The target is the sporulation protein YqfC from Caldicellulosiruptor.

Target sequence: MKKSKTLKEVIQASQVPREIITNEPRITLIGEDEVVVENHKGLILYEEGLVKINTVRHPLYIKGSGLLIKKMDEEVMVISGRIRSIEYISLNEEKEK

Starting antibody Fv, numbered sequentially along each chain: VH: EVKLEESGGGLVQPGGSMKLSCAASGFTFSKYSMNWVRQSPEKGLEWVAEIRVFPNDEAIYYAESVKERFTILRDDSKSSVYLQMNSLRAEDTGIYYCSRVVRKGKNPPWAYMDVWGAGTTVTVSS VL: DIQMTQSPTSLSASVGETVTITCRTSENIFNLLTWYQQKQGKSPQVLVYNADKLADGVPSRFSGSGSGTQYSLKINSLQPEDFGTYYCQHSFKARRTFGGGTKLEIK

Structure prediction before any mutation:
């Protein structure tokens, strides 16, 4: 395993915000009533109690009531409402062949 | 060449059942979400169903007018998508197209259907 | 479901004219709107996606615009091959809907 070389690479890369390097989503919960999602990969589903958002990893589930998308562009999505949970839903893995 | 070919249409009585098929070629079928869209003179184009693939949640969605009567299915080994239609009504009459959803851009990349078949006609009549 | 209202339902125009077709939505769709063209006897073909982006191979005389709940397709200098039916469609919610169509006829 290349652990010593990998550790040095991780330390050097840590001086650049991770979401810039990997395009990871950045999720900010403000109080109980607003979520800001940066670096999303698009809207999958939008309903009063559930917003599903695509990412480079797993779909992001925002559950609540009165959910409203306040802003959406190519980089940022802002959801308001009563936020109950923010979850990544693990995909069922297919058997490897 | 990317190609979609629908089949299975015809005449059916109200309350009957019919299964449509759409054979795909010229692209990696398992990588694309697929739609059924129908068309009638009265309503124009009407989206019917979508079966999604990764990176979406692989969910299936139906128009309210066909929910619980129609089932969209795919078989990646045959590069095919199907539409099982039960409890058919006169308002289901039309030309049925299958279409491929394009994954393009950052937001939302599954916005439009870039390839459509020629369609297969379903007539629901006594 | 999001209601999509196209206007006009039909229009007649001469070659060389400029026409505009509109699509109103029952709620904000954040520019997630596609315009399709269907010539008689043919399958629909995409013209504009994400409100204002031209699909590959579409002539520049087509342009899309709008935001929020109001969108337009403009066709400059109509050509004989532009006659047919035009549909708008949103992709903002999973249950996609089409507008009722605008039939463009030669005058």
């Amino acid at each position: 395993m290349k652990k010593s070389k990998t550790l040095k690479e991780v330390i050097q890369a840590s001086q650049v915000p991770r979401e810039i390097i990997t395009n990871e989503p950045r999720i900010t919960l403000i109080g109980e009533d607003e979520v800001v999602v940066e670096n999303h990969k698009g809207l999958i589903l939008y309903e009063e109690g559930l917003v599903k958002i695509n990412t480079v990893r797993h779909p992001l589930y925002i559950k609540g009531s009165g959910l409203l998308i306040k802003k959406m562009d190519e980089e940022v999505m802002v959801i308001s409402g009563r936020i109950r949970s923010i979850e990544y839903i693990s995909l069922n893995e297919e058997k490897e062949k | 060449e990317v190609k979609l070919e629908e089949s299975g249409g015809g005449l059916v009585q109200p309350g009957g059942s019919m299964k449509l098929s759409c054979a795909a070629s010229g692209f990696t079928f398992s990588k694309y979400s697929m739609n059924w869209v129908r068309q009638s003179p009265e309503k124009g184009l009407e989206w019917v169903a979508e079966i999604r693939v990764f990176p979406n949640d692989e969910a299936i969605y139906y128009a309210e007018s066909v929910k619980e009567r129609f089932t969209i299915l795919r078989d990646d080994s045959k590069s095919s998508v199907y539409l099982q239609m039960n409890s058919l009504r006169a308002e289901d009459t039309g030309i049925y197209y299958c279409s491929r959803v394009v994954r393009k851009g950052k937001n939302p990349p599954w916005a439009y259907m870039d390839v459509w078949g020629a369609g297969t006609t379903v007539t629901v009549s006594s | 479901d999001i209601q999509m209202t196209q206007s006009p339902t039909s229009l007649s125009a001469s070659v060389g004219e400029t026409v505009t077709i509109t699509c109103r939505t029952s709620e904000n769709i954040f520019n997630l709107l596609t315009w399709y063209q269907q010539k008689q006897g043919k399958s629909p073909q995409v013209l504009v996606y994400n409100a204002d982006k031209l699909a590959d191979g579409v002539p520049s005389r087509f342009s899309g615009s709008g935001s929020g709940t109001q969108y337009s397709l403009k066709i400059n200098s109509l050509q004989p091959e532009d006659f047919g039916t035009y549909y708008c469609q949103h992709s903002f919610k999973a249950r996609r809907t089409f507008g009722g169509g605008t039939k463009l006829e030669i005058k």

Every structure and binding outcome here is computed, not measured.

## Round 1

How does the light Phe30Tyr variant bind the target compared with the reference, here the starting design?

It is predicted to bind far more weakly and is dropped. Light Phe30, in CDR-L1, rests against target Ile69, Lys70, Lys71 and Met72. Tyrosine adds only a hydroxyl, which may be hard to accommodate on this largely nonpolar patch, but the variant cannot be placed reliably enough to tell.

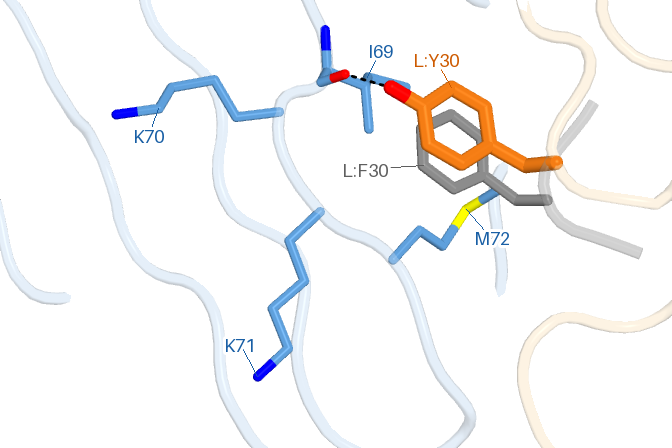
Light Phe30Tyr, with the old side chain gray, the new one orange, and target Ile69, Lys70, Lys71 and Met72 blue. Here and below, any dashes link polar atoms that lie close in one sampled model; some don't hold up in repeat predictions, and the text doesn't count them.

## Round 2

Is the binder improved by heavy Pro108Ile with light Phe30Asp?

It appears not; predicted binding worsens sharply. Heavy Pro108, in CDR-H3, only grazes target Gly42 and Leu43, so the likelier cause is trading the well-packed light Phe30 ring for a small, charged group. No dependable pose emerges to test this.

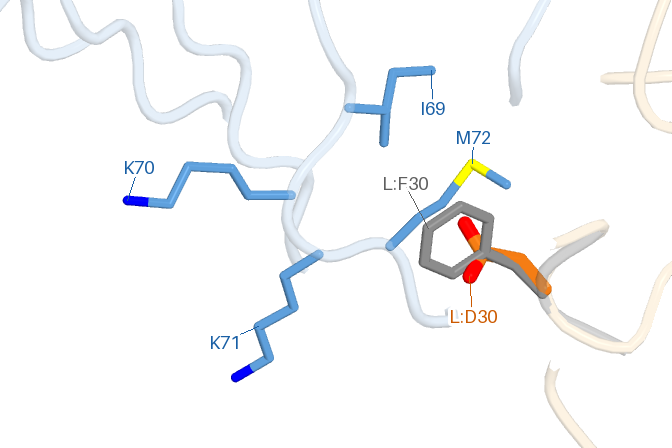
Light Phe30Asp, laid onto the earlier pose, beside target Ile69 through Met72.

## Round 3

Is light Arg96Pro harmful or helpful?

Neither, by prediction, so the reference stands. Neither side chain at this CDR-L3 position keeps a target contact. Elsewhere, heavy Pro109 meets target Leu43 and light Ala94 gains a backbone hydrogen bond with target Tyr46, while light Leu32 leaves target Met72. These changes may cancel.

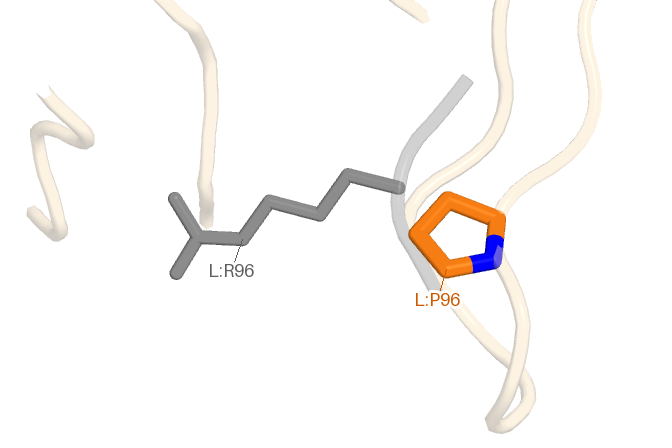
Light Arg96Pro, with no target residue near enough to draw.

## Round 4

Would heavy Pro55Glu with light Phe30Tyr be preferred over the reference?

No, the reference is predicted to bind better. Heavy Pro55, in CDR-H2, only brushes target Asn54, and tyrosine again alters the packed ring at light 30. The setback is smaller than with tyrosine alone, but the variant's placement is too uncertain to show why.

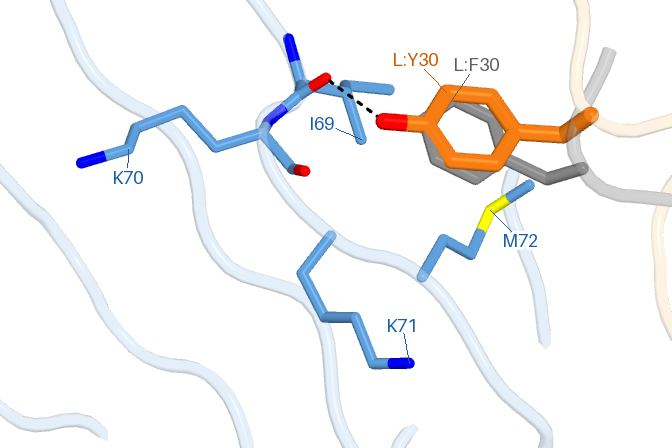
Light Phe30Tyr beside target Ile69 through Met72.

## Round 5

How does the variant with heavy Lys106Arg/Trp110Leu and light Phe30Met/Phe92Asp compare with the reference?

Its predicted binding is far weaker, with no trustworthy pose. In the reference, heavy Lys106 skims the target and heavy Trp110 touches target Asn54. Light Phe92, in CDR-L3, sits among target Leu43, Tyr46, Ile69 and Met72. Aspartate probably suits those hydrophobic neighbours poorly, though no replacement is isolated.

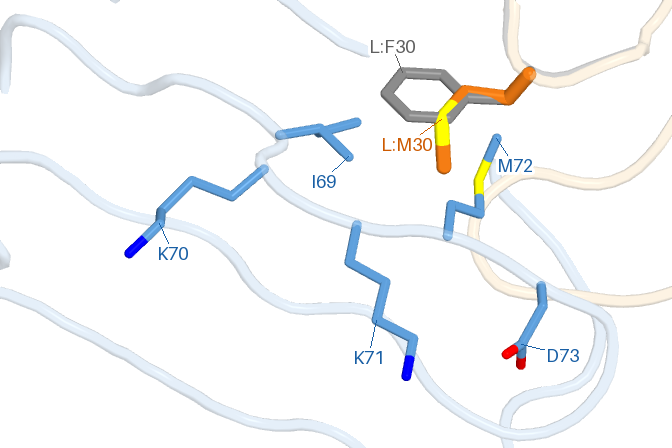
Light Phe30Met, laid onto the earlier pose, beside target Ile69 through Asp73.

## Round 6

Is the binder improved by heavy Asp57Glu/Pro108Val/Trp110Ile with light Leu32Ala?

It appears so; predicted binding improves, and this becomes the reference. Heavy Glu57, in CDR-H2, keeps the salt bridge to target Lys52 but not the packing against target Ile44. Heavy Val108 reaches target Met72, which the shortened light Ala32 gives up, and heavy Ile110 loses target Asn54.

Heavy Asn107 gains a backbone hydrogen bond with target Leu43, heavy Pro109 settles against that leucine, and light Glu27 hydrogen-bonds to target Tyr46. These gains may outweigh the losses, which include heavy Arg52's bond to the target Ile44 backbone and light Phe30's contact with target Lys70. No single replacement can be credited.

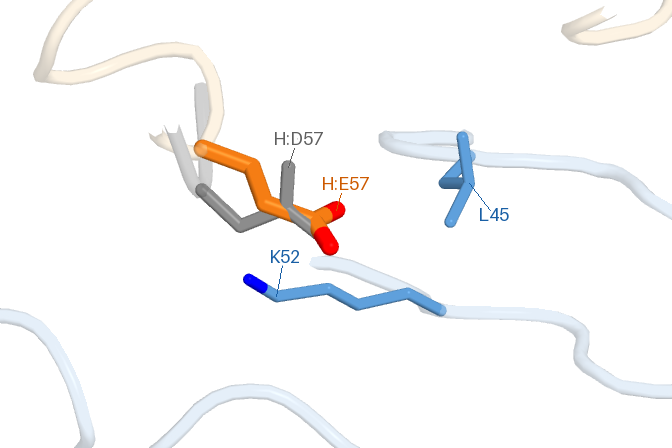
Heavy Asp57Glu beside target Leu45 and Lys52, with the old binder laid onto the new pose.

## Round 7

Is light Lys93Ile/Ala94Ile harmful or helpful?

Neither, in the prediction, and it is not kept. Light Ile93 lies against target Tyr46 as lysine did, but light Ile94 loses the backbone bond to it. The pose shifts: heavy-chain contacts form with target His40, Lys41 and Glu74 while others to target Leu43 and Leu45 disappear, apparently an even trade.

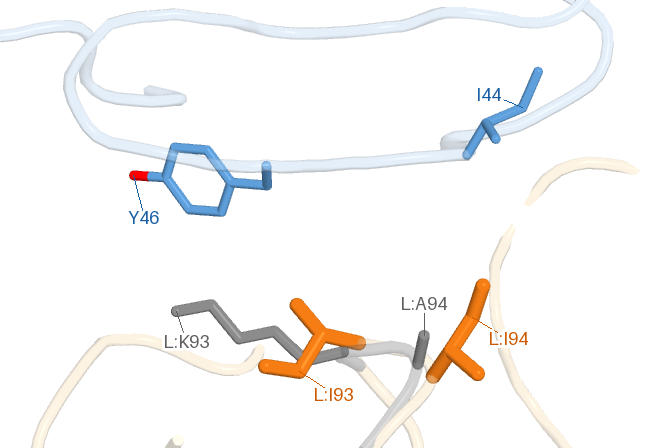
Light Lys93Ile/Ala94Ile beside target Ile44 and Tyr46, with the old binder laid onto the new pose.

## Round 8

Would heavy Phe54Leu/Val108Ile with light Phe30Leu/Phe92Glu be preferred for engaging the target?

No, the reference is expected to bind far better, and the variant finds no convincing pose. Heavy Phe54 has no lasting contact, but the other three original residues all touch target Met72. Removing two rings there and adding a charge plausibly breaks up a hydrophobic cluster.

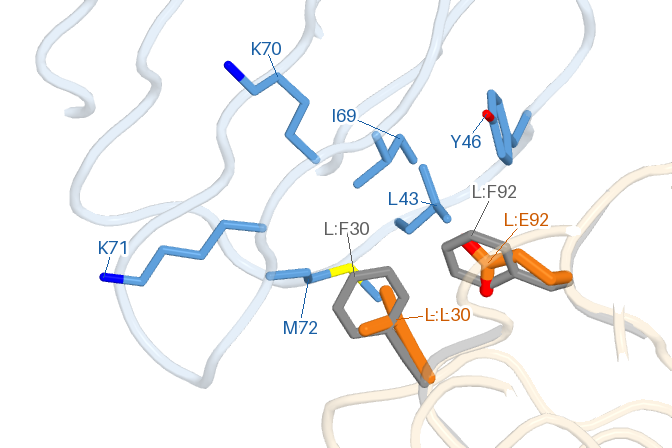
Light Phe30Leu/Phe92Glu, laid onto the earlier pose, beside target Leu43, Tyr46 and Ile69 through Met72.

## Round 9

How does the variant with heavy Arg103Tyr and light Arg96Pro compare with the reference?

It is predicted to bind more tightly and becomes the reference. Neither position holds the target before or after, so contacts do not explain the gain. Removing two positive charges might alter how CDR-H3 and CDR-L3 settle. The proline alone was neutral in round 3, but on a different background, so tyrosine cannot claim sole credit.

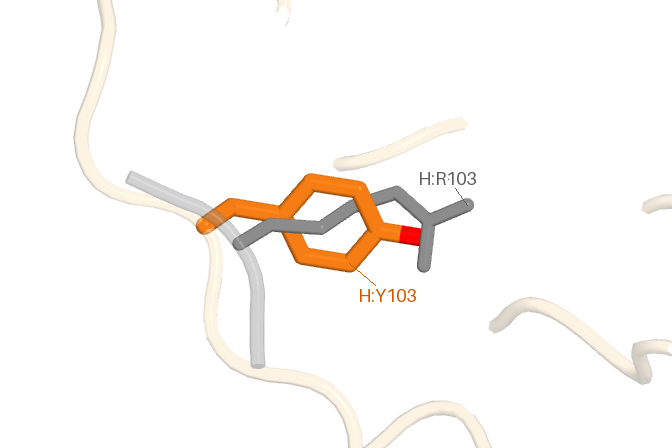
Heavy Arg103Tyr, with no target residue near enough to draw.

## Round 10

Is the binder improved by heavy Asn56Tyr with light Phe30Leu/Phe92Pro/Lys93Ile?

It appears not; computed binding falls steeply and the pose is unresolved. Heavy Asn56 hardly reaches target Ile44, and isoleucine at light 93 was tolerated beside target Tyr46 in round 7. Suspicion therefore falls on losing both rings from target Met72, and proline may also distort CDR-L3.

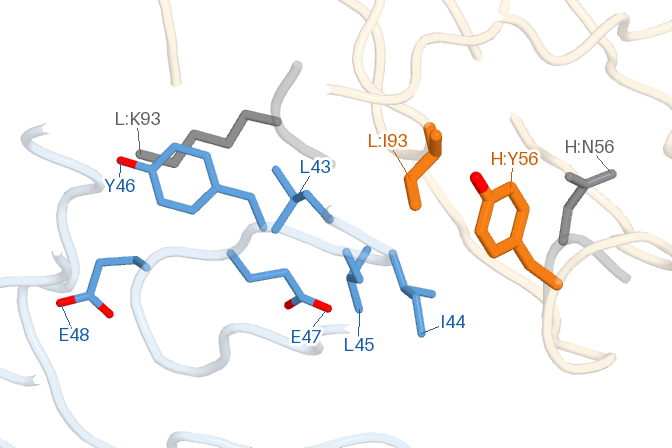
Heavy Asn56Tyr and light Lys93Ile, laid onto the earlier pose, beside target Leu43 through Glu48.

## Round 11

Is heavy Glu57Asp with light Pro96Arg harmful or helpful?

Harmful, according to the prediction. The shorter heavy Asp57 keeps the salt bridge to target Lys52 and stays near the like charge of target Glu94, but loses packing against target Ile44 and Lys52. Light Arg96 makes no stable contact. Either the lost packing or an indirect effect of arginine could be responsible.

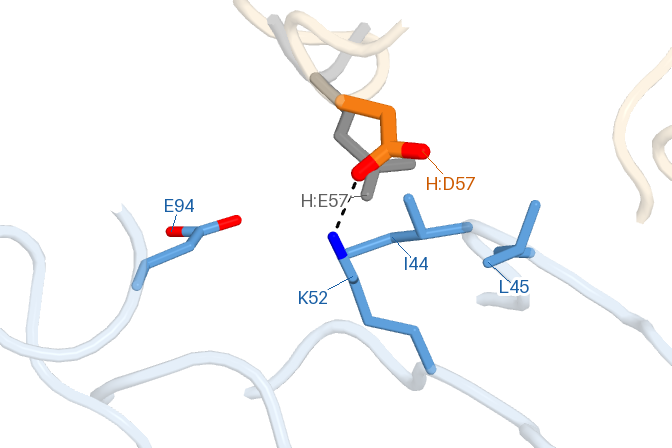
Heavy Glu57Asp beside target Ile44, Leu45, Lys52 and Glu94.

## Round 12

Would heavy Phe54Leu/Asn107Glu with light Glu27Asn/Lys93Arg be preferred over the reference?

No, modelled binding is better for the reference. Heavy Glu107 keeps the backbone bond with target Leu43 but brings negative charge against target Glu74. Light Asn27 loses the hydrogen bond to target Tyr46, and heavy Glu57 loses its salt bridge. These costs may outweigh new contacts such as light Arg93 against target Glu48. Heavy 54 stays unengaged.

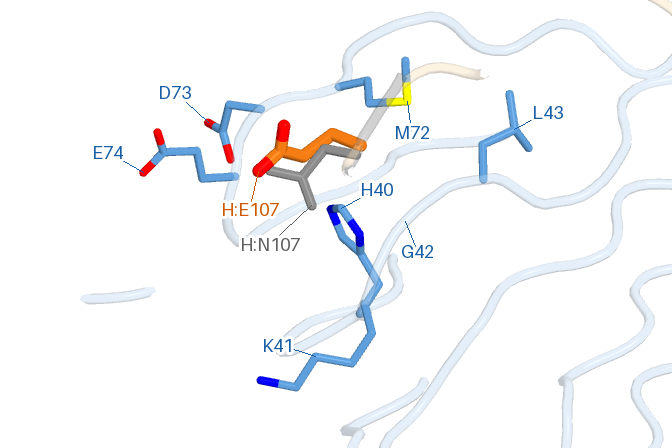
Heavy Asn107Glu beside target His40 through Leu43 and Met72 through Glu74.

## Round 13

How does the variant with heavy Glu57Asp and light Asp52Asn bind compared with the reference?

It is predicted to bind about as well and is not kept. Light 52, in CDR-L2, has no steady contact either way. Heavy Asp57 loses packing but retains the salt bridge to target Lys52, and this time avoids target Glu94. Either acid seems acceptable, hinting that light Arg96 contributed to the decline in round 11.

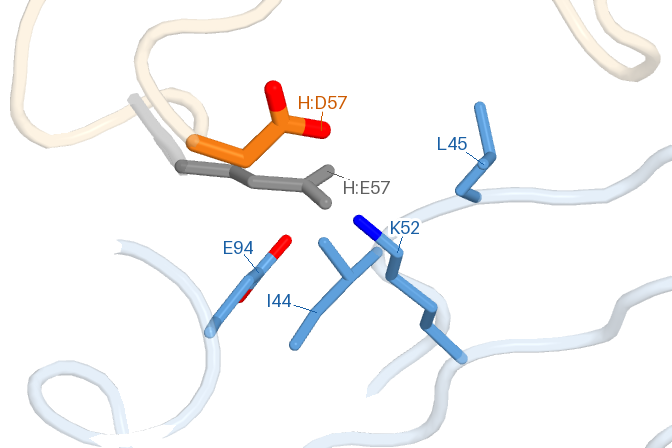
Heavy Glu57Asp with target Ile44, Leu45, Lys52 and Glu94.

## Round 14

Is the binder improved by heavy Glu57Asp/Lys106Phe with light Phe30Leu/Ala94Tyr?

It appears not; predicted binding is much worse, with no reliable placement. Heavy Asp57 can be tolerated, and heavy Lys106 only skims target Lys41 and Gly42. Likelier causes are removing the light Phe30 ring from target Lys71 and Met72, or adding bulk where light Ala94 lies against target Tyr46 and Glu47.

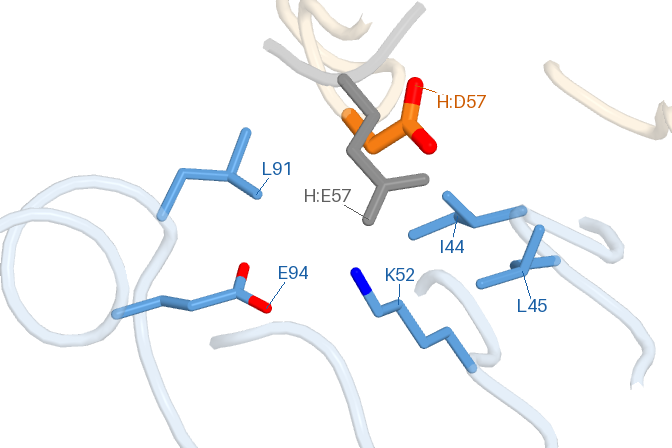
Heavy Glu57Asp beside target Ile44, Leu45, Lys52, Leu91 and Glu94.

## Round 15

Is heavy Phe54Leu with light Glu27Asp harmful or helpful?

Neither, as computed, so the reference stays. Heavy 54 holds no contact with either side chain. The shorter light Asp27, in CDR-L1, loses the hydrogen bond to target Tyr46 and merely grazes target Leu68, suggesting that this bond is dispensable.

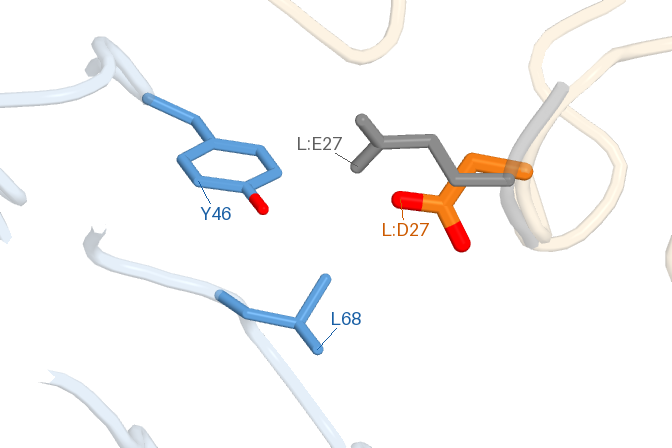
Light Glu27Asp beside target Tyr46 and Leu68.

## Round 16

Would heavy Lys106Asp/Asn107Thr with light Phe30Asn/Ala94Trp be preferred for engaging the target?

No, the reference is predicted to bind far better. A polar amide replaces the light Phe30 ring, and tryptophan may crowd light 94's backbone bond with target Tyr46. The heavy replacements alter the loop facing target His40 through Leu43. With four changes and no clear pose, the blame cannot be divided.

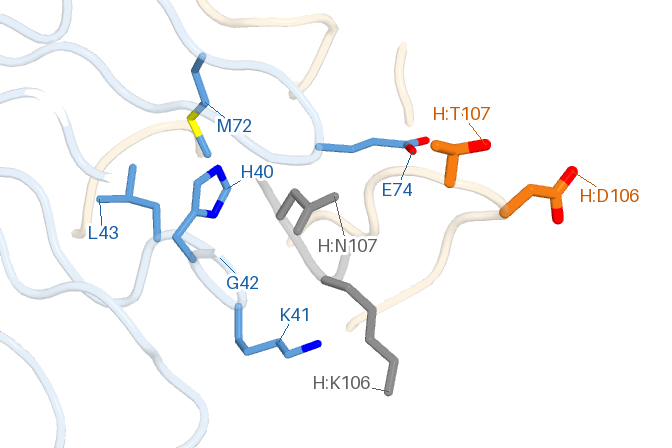
Heavy Lys106Asp/Asn107Thr, laid onto the earlier pose, beside target His40 through Leu43, Met72 and Glu74.

## Round 17

How does the heavy Pro109Gly variant bind the target compared with the reference?

It is predicted to bind far more tightly and becomes the reference. Heavy Pro109 rests on target Leu43, whereas glycine makes no lasting contact, so the benefit is presumably indirect. Glycine permits backbone angles that proline forbids, which may let CDR-H3 refit.

The backbone-to-backbone bond with target Leu43 passes from heavy Asn107 to heavy Val108, which leaves target Met72 and lies against target Leu43 and Ile44. CDR-H2 also gains: heavy Phe54 meets target Ile44, and heavy Asn56 hydrogen-bonds to target Asn54 and touches target Pro59.

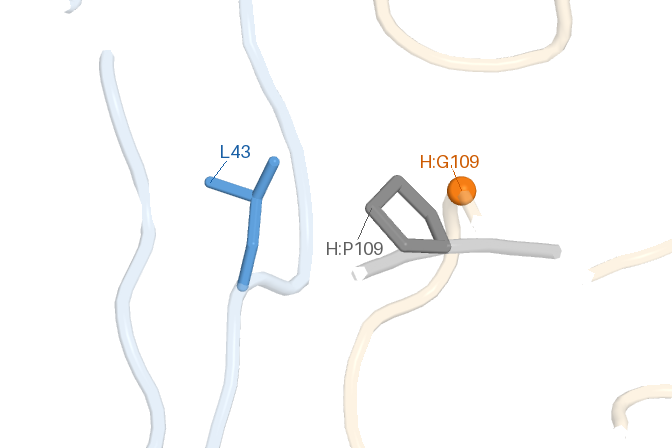
Heavy Pro109Gly beside target Leu43.

## What the target wants

The best design is the round 17 variant, carrying heavy Asp57Glu/Arg103Tyr/Pro108Val/Pro109Gly/Trp110Ile and light Leu32Ala/Arg96Pro. Its interface is confidently modelled, and it is predicted to bind far better than the start.

Final sequence: VH: EVKLEESGGGLVQPGGSMKLSCAASGFTFSKYSMNWVRQSPEKGLEWVAEIRVFPNEEAIYYAESVKERFTILRDDSKSSVYLQMNSLRAEDTGIYYCSRVVYKGKNVGIAYMDVWGAGTTVTVSS VL: DIQMTQSPTSLSASVGETVTITCRTSENIFNALTWYQQKQGKSPQVLVYNADKLADGVPSRFSGSGSGTQYSLKINSLQPEDFGTYYCQHSFKARPTFGGGTKLEIK

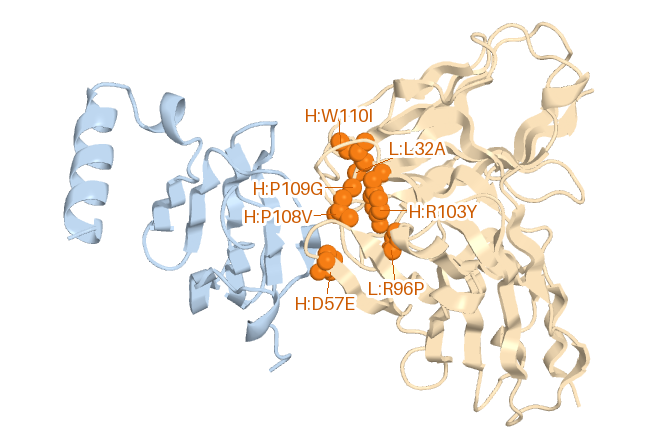
The final complex, with the target pale blue, the binder pale orange and side chains that differ from the start as orange spheres.

The predictions favor phenylalanines at light 30 and 92, covering the hydrophobic surface around target Leu43, Tyr46, Ile69 and Met72. Every variant replacing light Phe30 fares worse, even with tyrosine. The case for light Phe92 is less direct, since it only ever changes alongside light Phe30.

Around these rings, the favored design has an acid at heavy 57 for target Lys52, a small light Ala94 bonded to the target Tyr46 backbone, and heavy 106 to 108 hydrogen-bonded to the backbone of target His40, Leu43 and Glu74. Heavy Arg52, Phe54, Asn56 and Tyr61 extend the interface across target Ile44, Leu45 and Asn54. Positions without contacts matter too: glycine at heavy 109 gives the clearest gain, and heavy Tyr103 with light Pro96 helps as a pair.

The predictions argue against losing either light-chain ring and, more tentatively, against bulky aromatics at light 94, an acid beside target Glu74, or restoring arginine at light 96.